Biochemist: The site on our target, a LexA family transcriptional regulator from Enterobacterales, mixes greasy methionines and aromatic rings with charged side chains. How does a binder cover the hydrophobic parts without leaving polar groups stripped of water and unpaired? We start from an 82-residue minibinder.

The target sequence: MGFPSPAQDYVEHSLSLDQLCITKPAATYMMRADRCYLRAGIQQGAILVIDASAKAFDGSVVVVEHSGEFHLKRLQLLPKPSLTGLDYTGKRIPIDLTDNDENTATRIFGVLTYCVNDMRTAEFDDTPYGLDD

The starting binder: SFRQALIALDPEKLSMKVIFGGSSFVIYFKGIGVDPDDEDAIEEYFLELVREEASDLSEEEARAIADLAREIYLLYVRAQRQ

Co-folded model of the target and the binder:
């Protein structure tokens, strides 16, 4: 046959989650989800991939650092920059995006880029329709 | 309360940076001096290392980080045997 081996061209480099998710190793961090965030599609125990070099946009899921602890929040830029929880119960927490000083009490550490769920044990929101009236 | 760690992997150095509780440290996976087939020794090595690097961790927190390091180390060992 006059063609290169398809296996040589196709699988010379196997597809892997590390290659898909870790494009900047020096800026890429991982953590496990400590609970479900079902509206965000995150299962407890999921691997969360965070890019500390990425710029957050309106609606980005971010990891914020407060007193050495890390939390998942959603960034809302309008009407003013604020953080909310990923669930129904979070209040809006104002944040100053122009303050890059390390003395800031709460700061954005990075942007959540990927979530890898283990769907064998997935939980779903089965809340019955109309019961909370 | 159970605090979460952030990790960053460096495949060139075969290392894992851990950020926890306002401090950080690096775990190296090459040359650790433990038989790669001795799972108990591997577990003990990483648990003791984490306890030494971050003495303010609870036992549960230290074990969680050490277990992650052990899992990554074992993936590295398997890759080297290919």
């Amino acid at each position: 046959m006059g063609f290169p081996s398809p296996a040589q061209d196709y699988v010379e480099h196997s597809l892997s989650l590390d290659q898909l998710c870790i494009t900047k190793p020096a800026a890429t961090y991982m953590m496990r989800a400590d609970r479900c965030y079902l509206r965000a599609g995150i299962q407890q125990g999921a691997i969360l991939v965070i890019d500390a070099s990425a710029k957050a946009f309106d609606g980005s899921v971010v990891v914020v650092e407060h007193s050495g602890e890390f939390h998942l929040k959603r960034l809302q830029l309008l009407p003013k920059p604020s953080l909310t929880g990923l669930d129904y119960t979070g209040k809006r927490i104002p944040i100053d995006l122009t303050d890059n000083d390390e003395n800031t009490a709460t700061r954005i550490f990075g942007v959540l880029t990927y979530c890898v769920n283990d769907m064998r044990t997935a939980e779903f929101d089965d809340t019955p329709y109309g019961l909370d009236d | 309360s159970f605090r979460q760690a952030l990790i960053a992997l460096d495949p060139e150095k075969l290392s894992m940076k851990v950020i926890f509780g306002g401090s950080s440290f690096v775990i190296y996976f090459k040359g650790i001096g433990v038989d790669p087939d001795d799972e108990d020794a591997i577990e003990e090595y990483f648990l003791e290392l984490v306890r030494e690097e971050a003495s303010d961790l609870s036992e549960e927190e230290a074990r969680a980080i050490a277990d992650l390091a052990r899992e990554i180390y074992l993936l590295y060992v398997r890759a080297q045997r290919q």

Structural biologist: Every structure and every effect on binding here is computed rather than measured. Each candidate is compared with the parent, the best design up to that point. At first that is the starting binder, which has no reliable placement on the target, so its contacts are unknown.

Biochemist: Changing binder leucine 6 to lysine, alanine 8 to threonine and proline 11 to threonine would impair recognition. True?

Structural biologist: True, predicted recognition is impaired. Positions 6 and 8 lie in the binder's first strand and 11 in a loop. The placement stays uncertain, so no contact explains the loss.

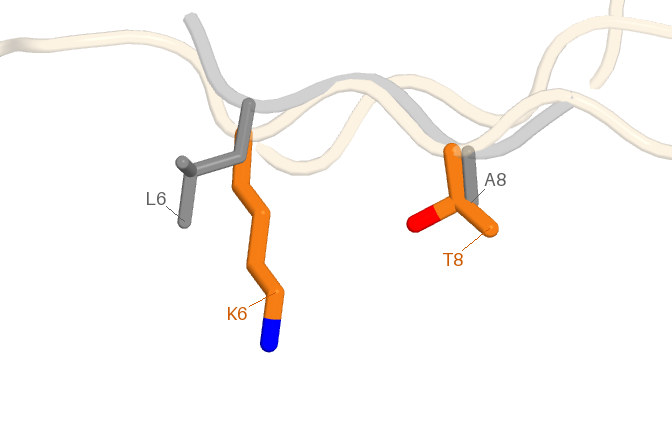
Leucine 6 to lysine and alanine 8 to threonine, parent overlaid on the candidate's pose, with old side chains gray and new ones orange; target residues, blue in close-ups, are too distant to appear. Throughout, dashed lines are the polar contacts of just the one model drawn; the text follows the consensus of the predictions, so the two can differ.

Biochemist: What is the net effect of changing only leucine 6 to arginine?

Structural biologist: A net loss in predicted binding. A hydrophobic strand residue becomes charged, but without a dependable complex the cause is unclear.

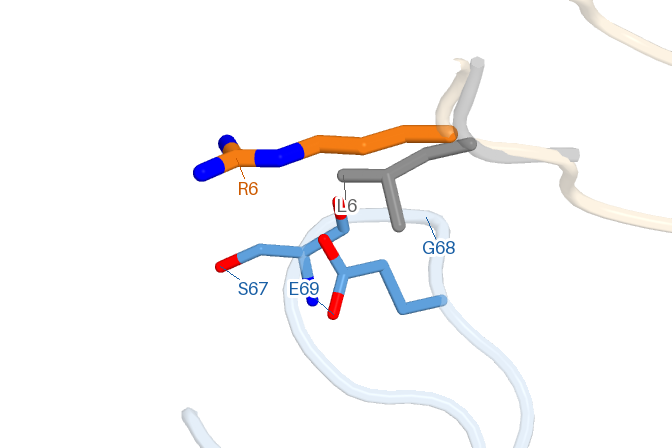
Leucine 6 to arginine, parent overlaid on the candidate's pose, with target Ser67, Gly68 and Glu69.

Biochemist: Does arginine 3 to tyrosine, in the binder's opening loop, impair binding?

Structural biologist: Yes, computed binding is impaired, again with no trustworthy contacts to interpret.

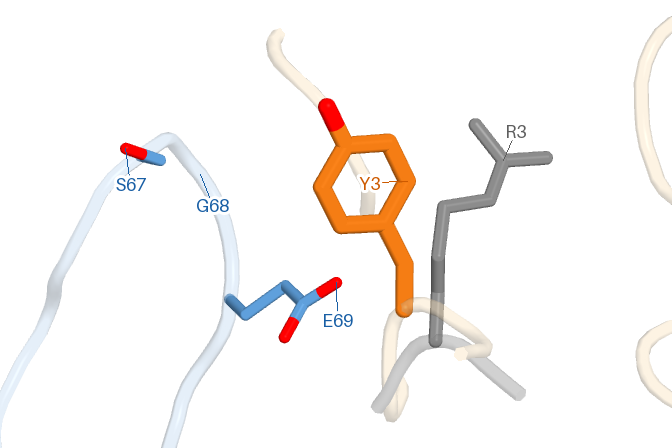
Arginine 3 to tyrosine, parent overlaid on the candidate's pose, with target Ser67, Gly68 and Glu69.

Biochemist: Leucine 6 to lysine by itself would impair recognition. True?

Structural biologist: True, as modelled. The lysine is unfavorable even without the threonines, though where the binder sits remains unresolved.

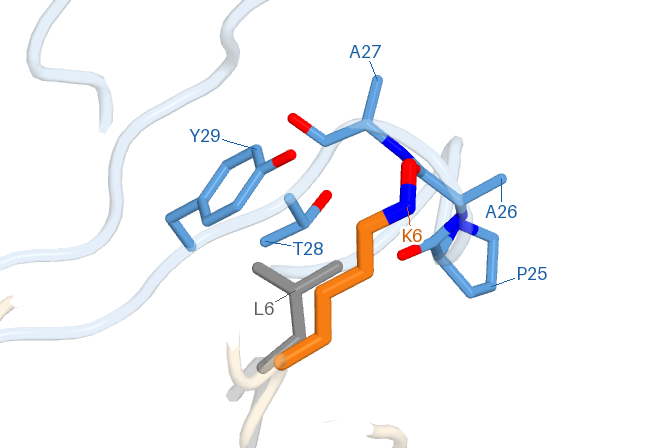
Leucine 6 to lysine, parent overlaid on the candidate's pose, with target Pro25 through Tyr29.

Biochemist: What is the net effect of glutamine 4 to glutamate, in the opening loop?

Structural biologist: A predicted net loss. The amide becomes an acid of similar shape, but the placement is too doubtful to say why that matters.

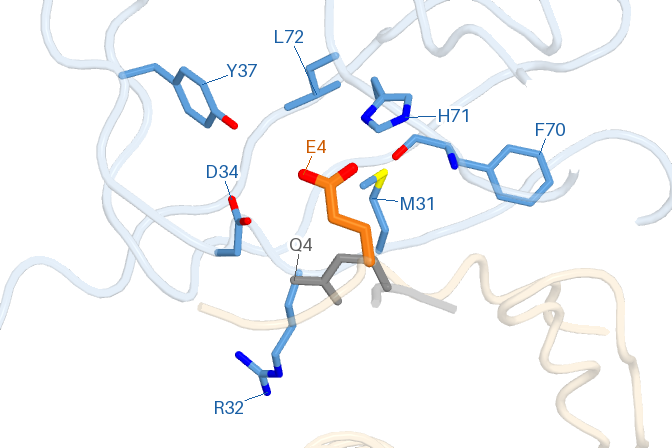
Glutamine 4 to glutamate, with target residues including Met31, Arg32 and Asp34.

Biochemist: Does alanine 8 to arginine, in the first strand, impair binding?

Structural biologist: No, it greatly improves predicted binding, and this candidate becomes the parent. The binder now has a credible placement, with Arg8 lying against target Ala26 and Tyr29 and hydrogen bonding to Tyr29 and the backbone of Ala26. Arginine offers a long stem for packing and a tip rich in hydrogen bond donors, which probably anchor the strand as a methyl group cannot.

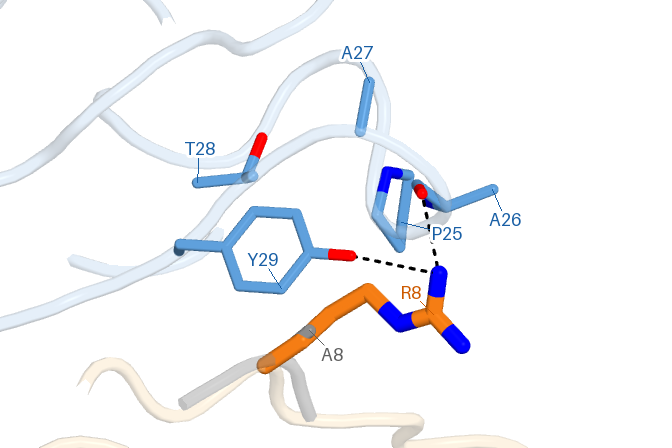
Alanine 8 to arginine, with target Pro25 through Tyr29.

Biochemist: In the binder's second helix, Asp67 forms a salt bridge with target Arg32, Glu71 rests on target Ile47, and Ala79 grazes target Ser16 and Asp18. Aspartate 67 to asparagine, glutamate 71 to aspartate and alanine 79 to serine would impair recognition. True?

Structural biologist: Not true; predicted recognition improves, and all three are carried forward. Asp71 takes over the salt bridge to Arg32, while Asn67 hydrogen bonds to that arginine through both side chain and backbone. Ser79 meets Ser16 and hydrogen bonds to Asp18, although binder Leu6 loses contact with target Met31. Better pairing of polar groups may explain the gain, but no single change can take the credit.

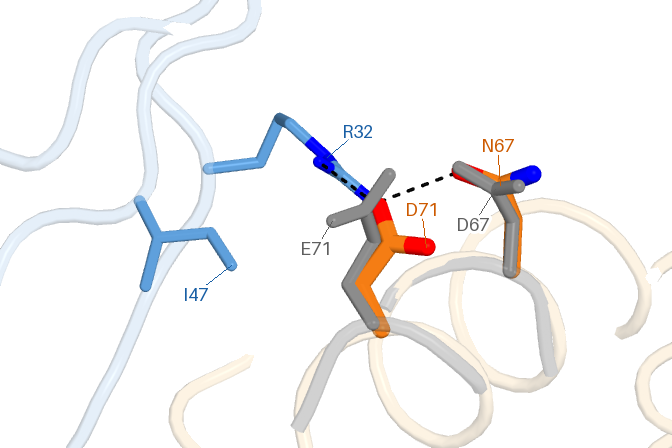
Glutamate 71 to aspartate and aspartate 67 to asparagine, with target Arg32 and Ile47.

Biochemist: Binder Ile19, in the second strand, sits against target Tyr29, Phe70 and Phe109. Its loop residue Leu57 has no lasting target contact, and its second-helix Leu75 touches target Leu17. What is the net effect of isoleucine 19 to leucine, leucine 57 to alanine and leucine 75 to methionine?

Structural biologist: A net gain in computed binding, making this the parent. Leu19 keeps the same aromatic partners, Ala57 stays uninvolved, and Met75 lies against target Asp18 and Met30. Binder Leu6 regains target Met31, and binder Gly22 makes a backbone hydrogen bond with target Gly68. Together, the reshaped side chains may let the surfaces fit more closely.

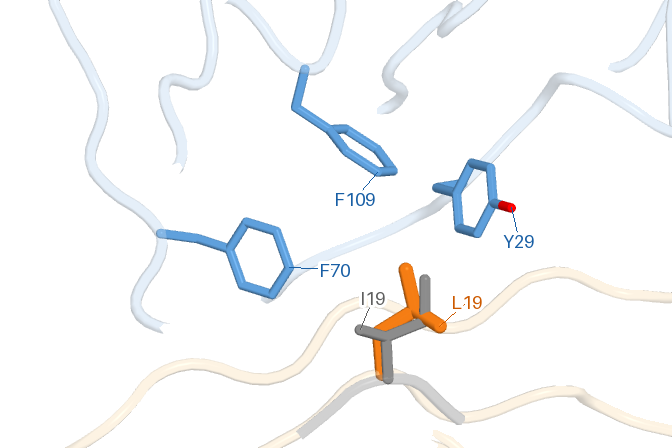
Isoleucine 19 to leucine, with target Tyr29, Phe70 and Phe109.

Biochemist: Binder Gln4 touches target Met31 and Asp34 and hydrogen bonds to the backbone of target Arg32, the partner of binder Asn67. Binder Ile7 pairs backbone to backbone with target Met30. Do glutamine 4 to alanine, isoleucine 7 to arginine and asparagine 67 to isoleucine impair binding?

Structural biologist: Yes, predicted binding is severely impaired, and the binder no longer has a reliable placement. Removing two amides that engage Arg32 could be responsible, as could putting a charge in the pairing strand.

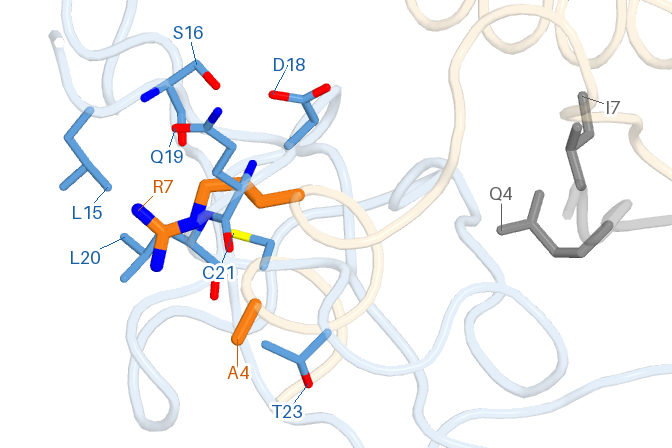
Glutamine 4 to alanine and isoleucine 7 to arginine, candidate overlaid on the parent's pose, with target residues including Ser16, Asp18 and Gln19.

Biochemist: Binder Leu6 nestles among target Tyr29, Met31, Phe70 and Phe109, and second-helix Leu68 also touches Met31. Leucine 6 to lysine, isoleucine 7 to valine and leucine 68 to methionine would impair recognition. True?

Structural biologist: True, and the predicted loss is large. Val7 keeps the backbone pairing, Met68 reaches target Met31 and Arg32, and binder Leu9 gains target Met30. But Lys6 retains only the aromatic partners, binder Leu19 loses Phe70, and binder Gln4 and Gly22 lose their hydrogen bonds. A charge in a hydrophobic patch is a likely culprit, consistent with lysine and arginine here in the starting binder.

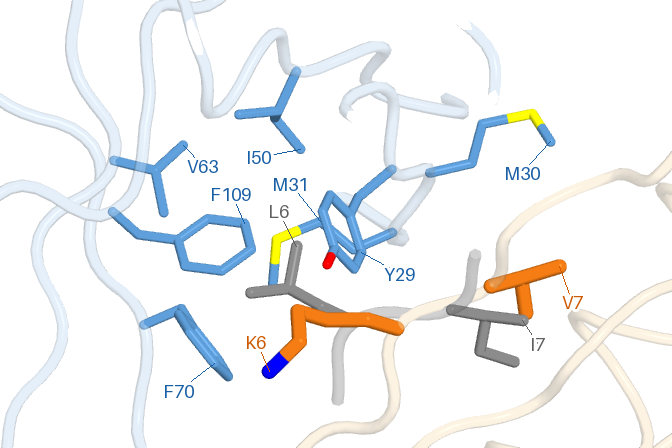
Leucine 6 to lysine and isoleucine 7 to valine, with target residues including Tyr29, Met30, Met31 and Phe70.

Biochemist: What is the net effect of leucine 19 to methionine, against the target's three aromatic rings?

Structural biologist: Essentially no net effect is predicted, so the parent stays. Met19 touches the same rings, binder Pro11 gains target Pro25, and binder Asn67 loses its backbone hydrogen bond to target Arg32. The patch seems to accept either hydrophobic shape.

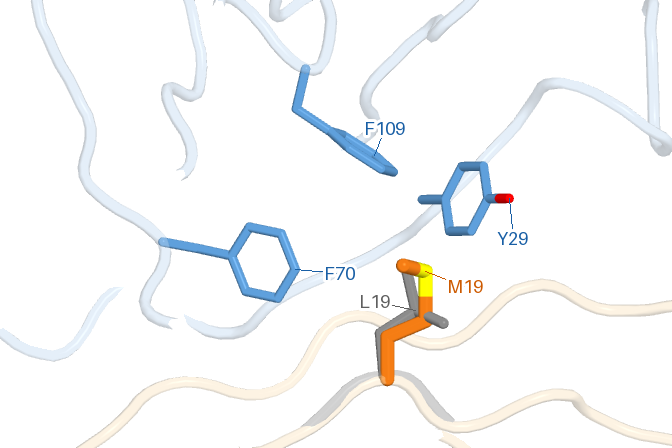
Leucine 19 to methionine, with target Tyr29, Phe70 and Phe109.

Biochemist: Does leucine 6 to valine, facing those rings and target Met31, impair binding?

Structural biologist: No; modelled binding is left about intact, and the parent is kept. Val6 holds all four partners, though the hydrogen bond from binder Gly22 to target Gly68 goes. A smaller hydrophobic side chain apparently suffices.

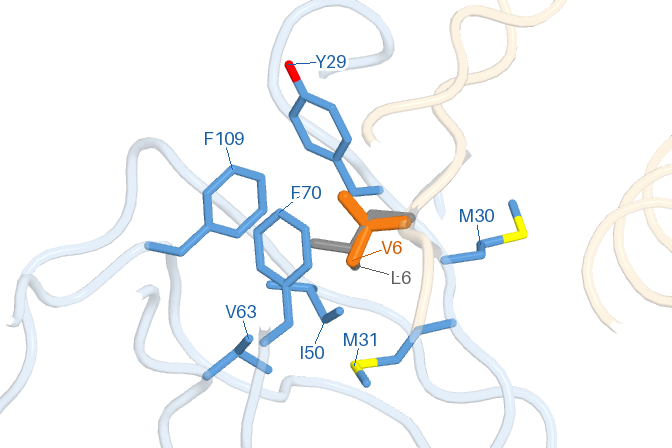
Leucine 6 to valine, with target residues including Tyr29, Met31, Phe70 and Phe109.

Biochemist: Binder Gly21, in a loop, just brushes target Gly68. Glycine 21 to threonine, with leucine 6 to valine and isoleucine 7 to histidine in the pairing strand, would impair recognition. True?

Structural biologist: True; predicted recognition falls sharply, and the placement becomes uncertain. Since the valine is tolerated alone, suspicion falls on histidine disturbing the strand or threonine crowding the loop, but no contacts settle it.

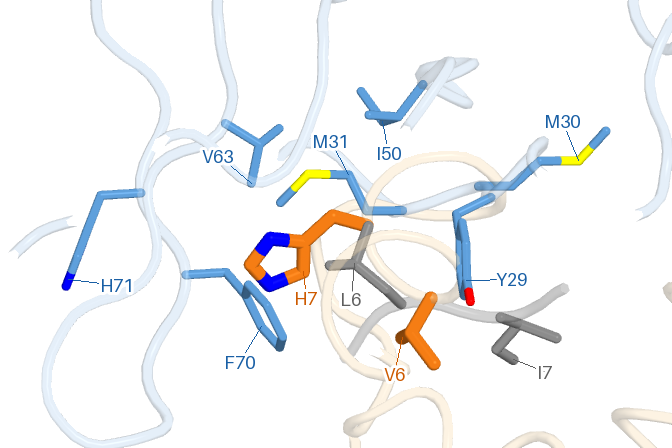
Leucine 6 to valine and isoleucine 7 to histidine, candidate overlaid on the parent's pose, with target residues including Tyr29, Met30 and Met31.

Biochemist: Take the binder leucines covering the target's rings and Met31. What is the net effect of leucine 6 to phenylalanine, leucine 19 to glutamine and leucine 68 to methionine?

Structural biologist: A large net loss in predicted binding. Phe6 keeps its partners and Met68 adds target Arg32, but Gln19 only skims target Tyr29. Binder Leu9 and Pro11 gain contacts, while binder Arg3 leaves target Glu69 and binder Gln4 loses target Arg32 and Asp34. A polar amide probably covers the rings poorly, though the other changes may contribute.

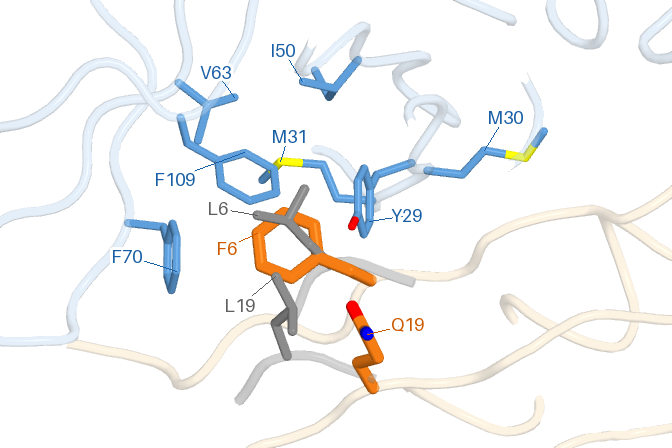
Leucine 6 to phenylalanine and leucine 19 to glutamine, with target residues including Tyr29, Phe70 and Phe109.

Biochemist: Binder Asp71 pairs with target Arg32, binder Ser79 with target Asp18, and the binder's terminal Gln82 has no steady partner. Do aspartate 71 to glutamate, serine 79 to asparagine and glutamine 82 to threonine impair binding?

Structural biologist: No; computed binding is about level, and the parent stands. Glu71 hardly reaches Arg32 and binder Asn67 loses its backbone hydrogen bond, but Asn79 hydrogen bonds to target Ser16 and Asp18, and Thr82 grazes target Ser14. Those gains may offset the lost salt bridge.

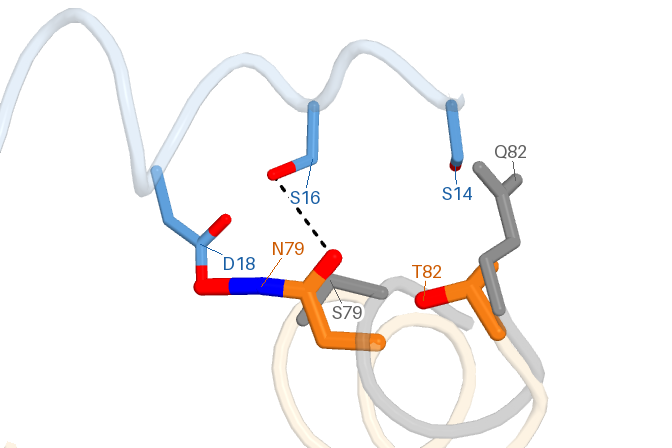
Serine 79 to asparagine and glutamine 82 to threonine, with target Ser14, Ser16 and Asp18.

Biochemist: Binder Leu6 and Leu68 share target Met31, while binder Asn67 holds target Arg32. Leucine 6 to valine, asparagine 67 to leucine and leucine 68 to methionine would impair recognition. True?

Structural biologist: True, in the prediction. Val6 keeps its partners, but Leu67 makes no lasting contact, Met68 shifts from Met31 to Arg32, and binder Gly22 loses its hydrogen bond. Losing the amide is a plausible cause, although the methionine is never tested alone.

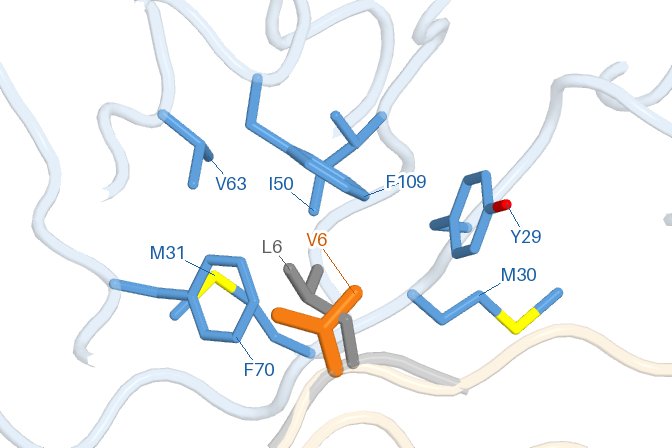
Leucine 6 to valine, with target residues including Tyr29, Met31, Phe70 and Phe109.

Biochemist: What is the net effect of aspartate 71 to tyrosine, at the salt bridge with target Arg32?

Structural biologist: A predicted net loss. Tyr71 rests on target Ile47, and both the salt bridge and the backbone hydrogen bond of binder Asn67 disappear. The glutamate candidate loses those too but gains a hydrogen bond elsewhere; here the new packing apparently fails to compensate.

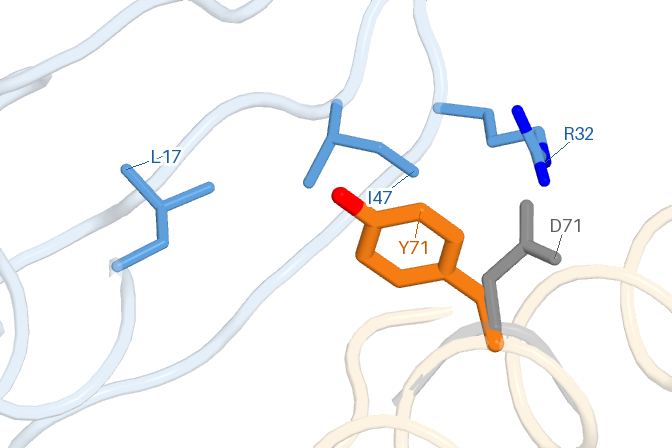
Aspartate 71 to tyrosine, with target Leu17, Arg32 and Ile47.

Biochemist: Which design is best overall?

Structural biologist: The one carrying Arg8, Leu19, Ala57, Asn67, Asp71, Met75 and Ser79. Its interface is confidently modelled, and its predicted binding is far better than at the start.

Its sequence: SFRQALIRLDPEKLSMKVLFGGSSFVIYFKGIGVDPDDEDAIEEYFLELVREEASDASEEEARAIANLARDIYLMYVRSQRQ

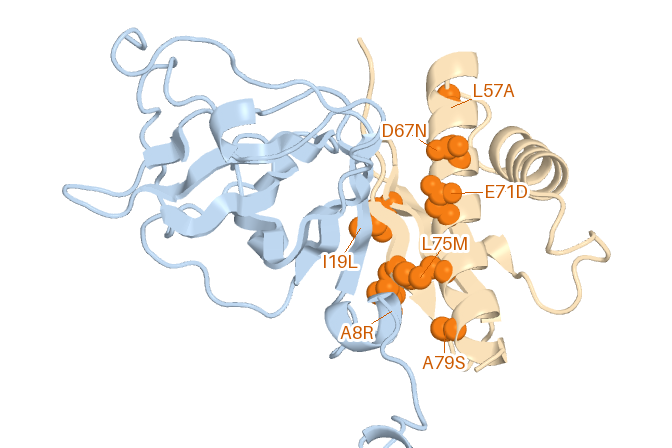
The whole final complex, with the target pale blue, the binder pale orange and side chains that differ from the start as orange spheres.

Biochemist: So what does this target want from a binder?

Structural biologist: The predictions favor a strand that pairs with the backbone of target Met30 through binder Ile7, with arginine at position 8 reaching target Ala26 and Tyr29. That arginine is the only change that helps in isolation. They favor moderate hydrophobic side chains over target Tyr29, Phe70 and Phe109: leucine or valine at binder position 6, and leucine or methionine at 19. Binder Leu68 covers target Met31, while binder Ile72 and Met75 cover target Met30.

Around that core, they favor polar partners: binder Gln4, Asn67 and Asp71 for target Arg32, and serine or perhaps asparagine at binder position 79 for target Asp18. They disfavor positive charge at binder position 6 and tyrosine at 71. Less certainly, because those changes come in groups, they also disfavor a polar residue at 19, arginine or histidine at 7, and a hydrophobic residue in place of the amide at 67.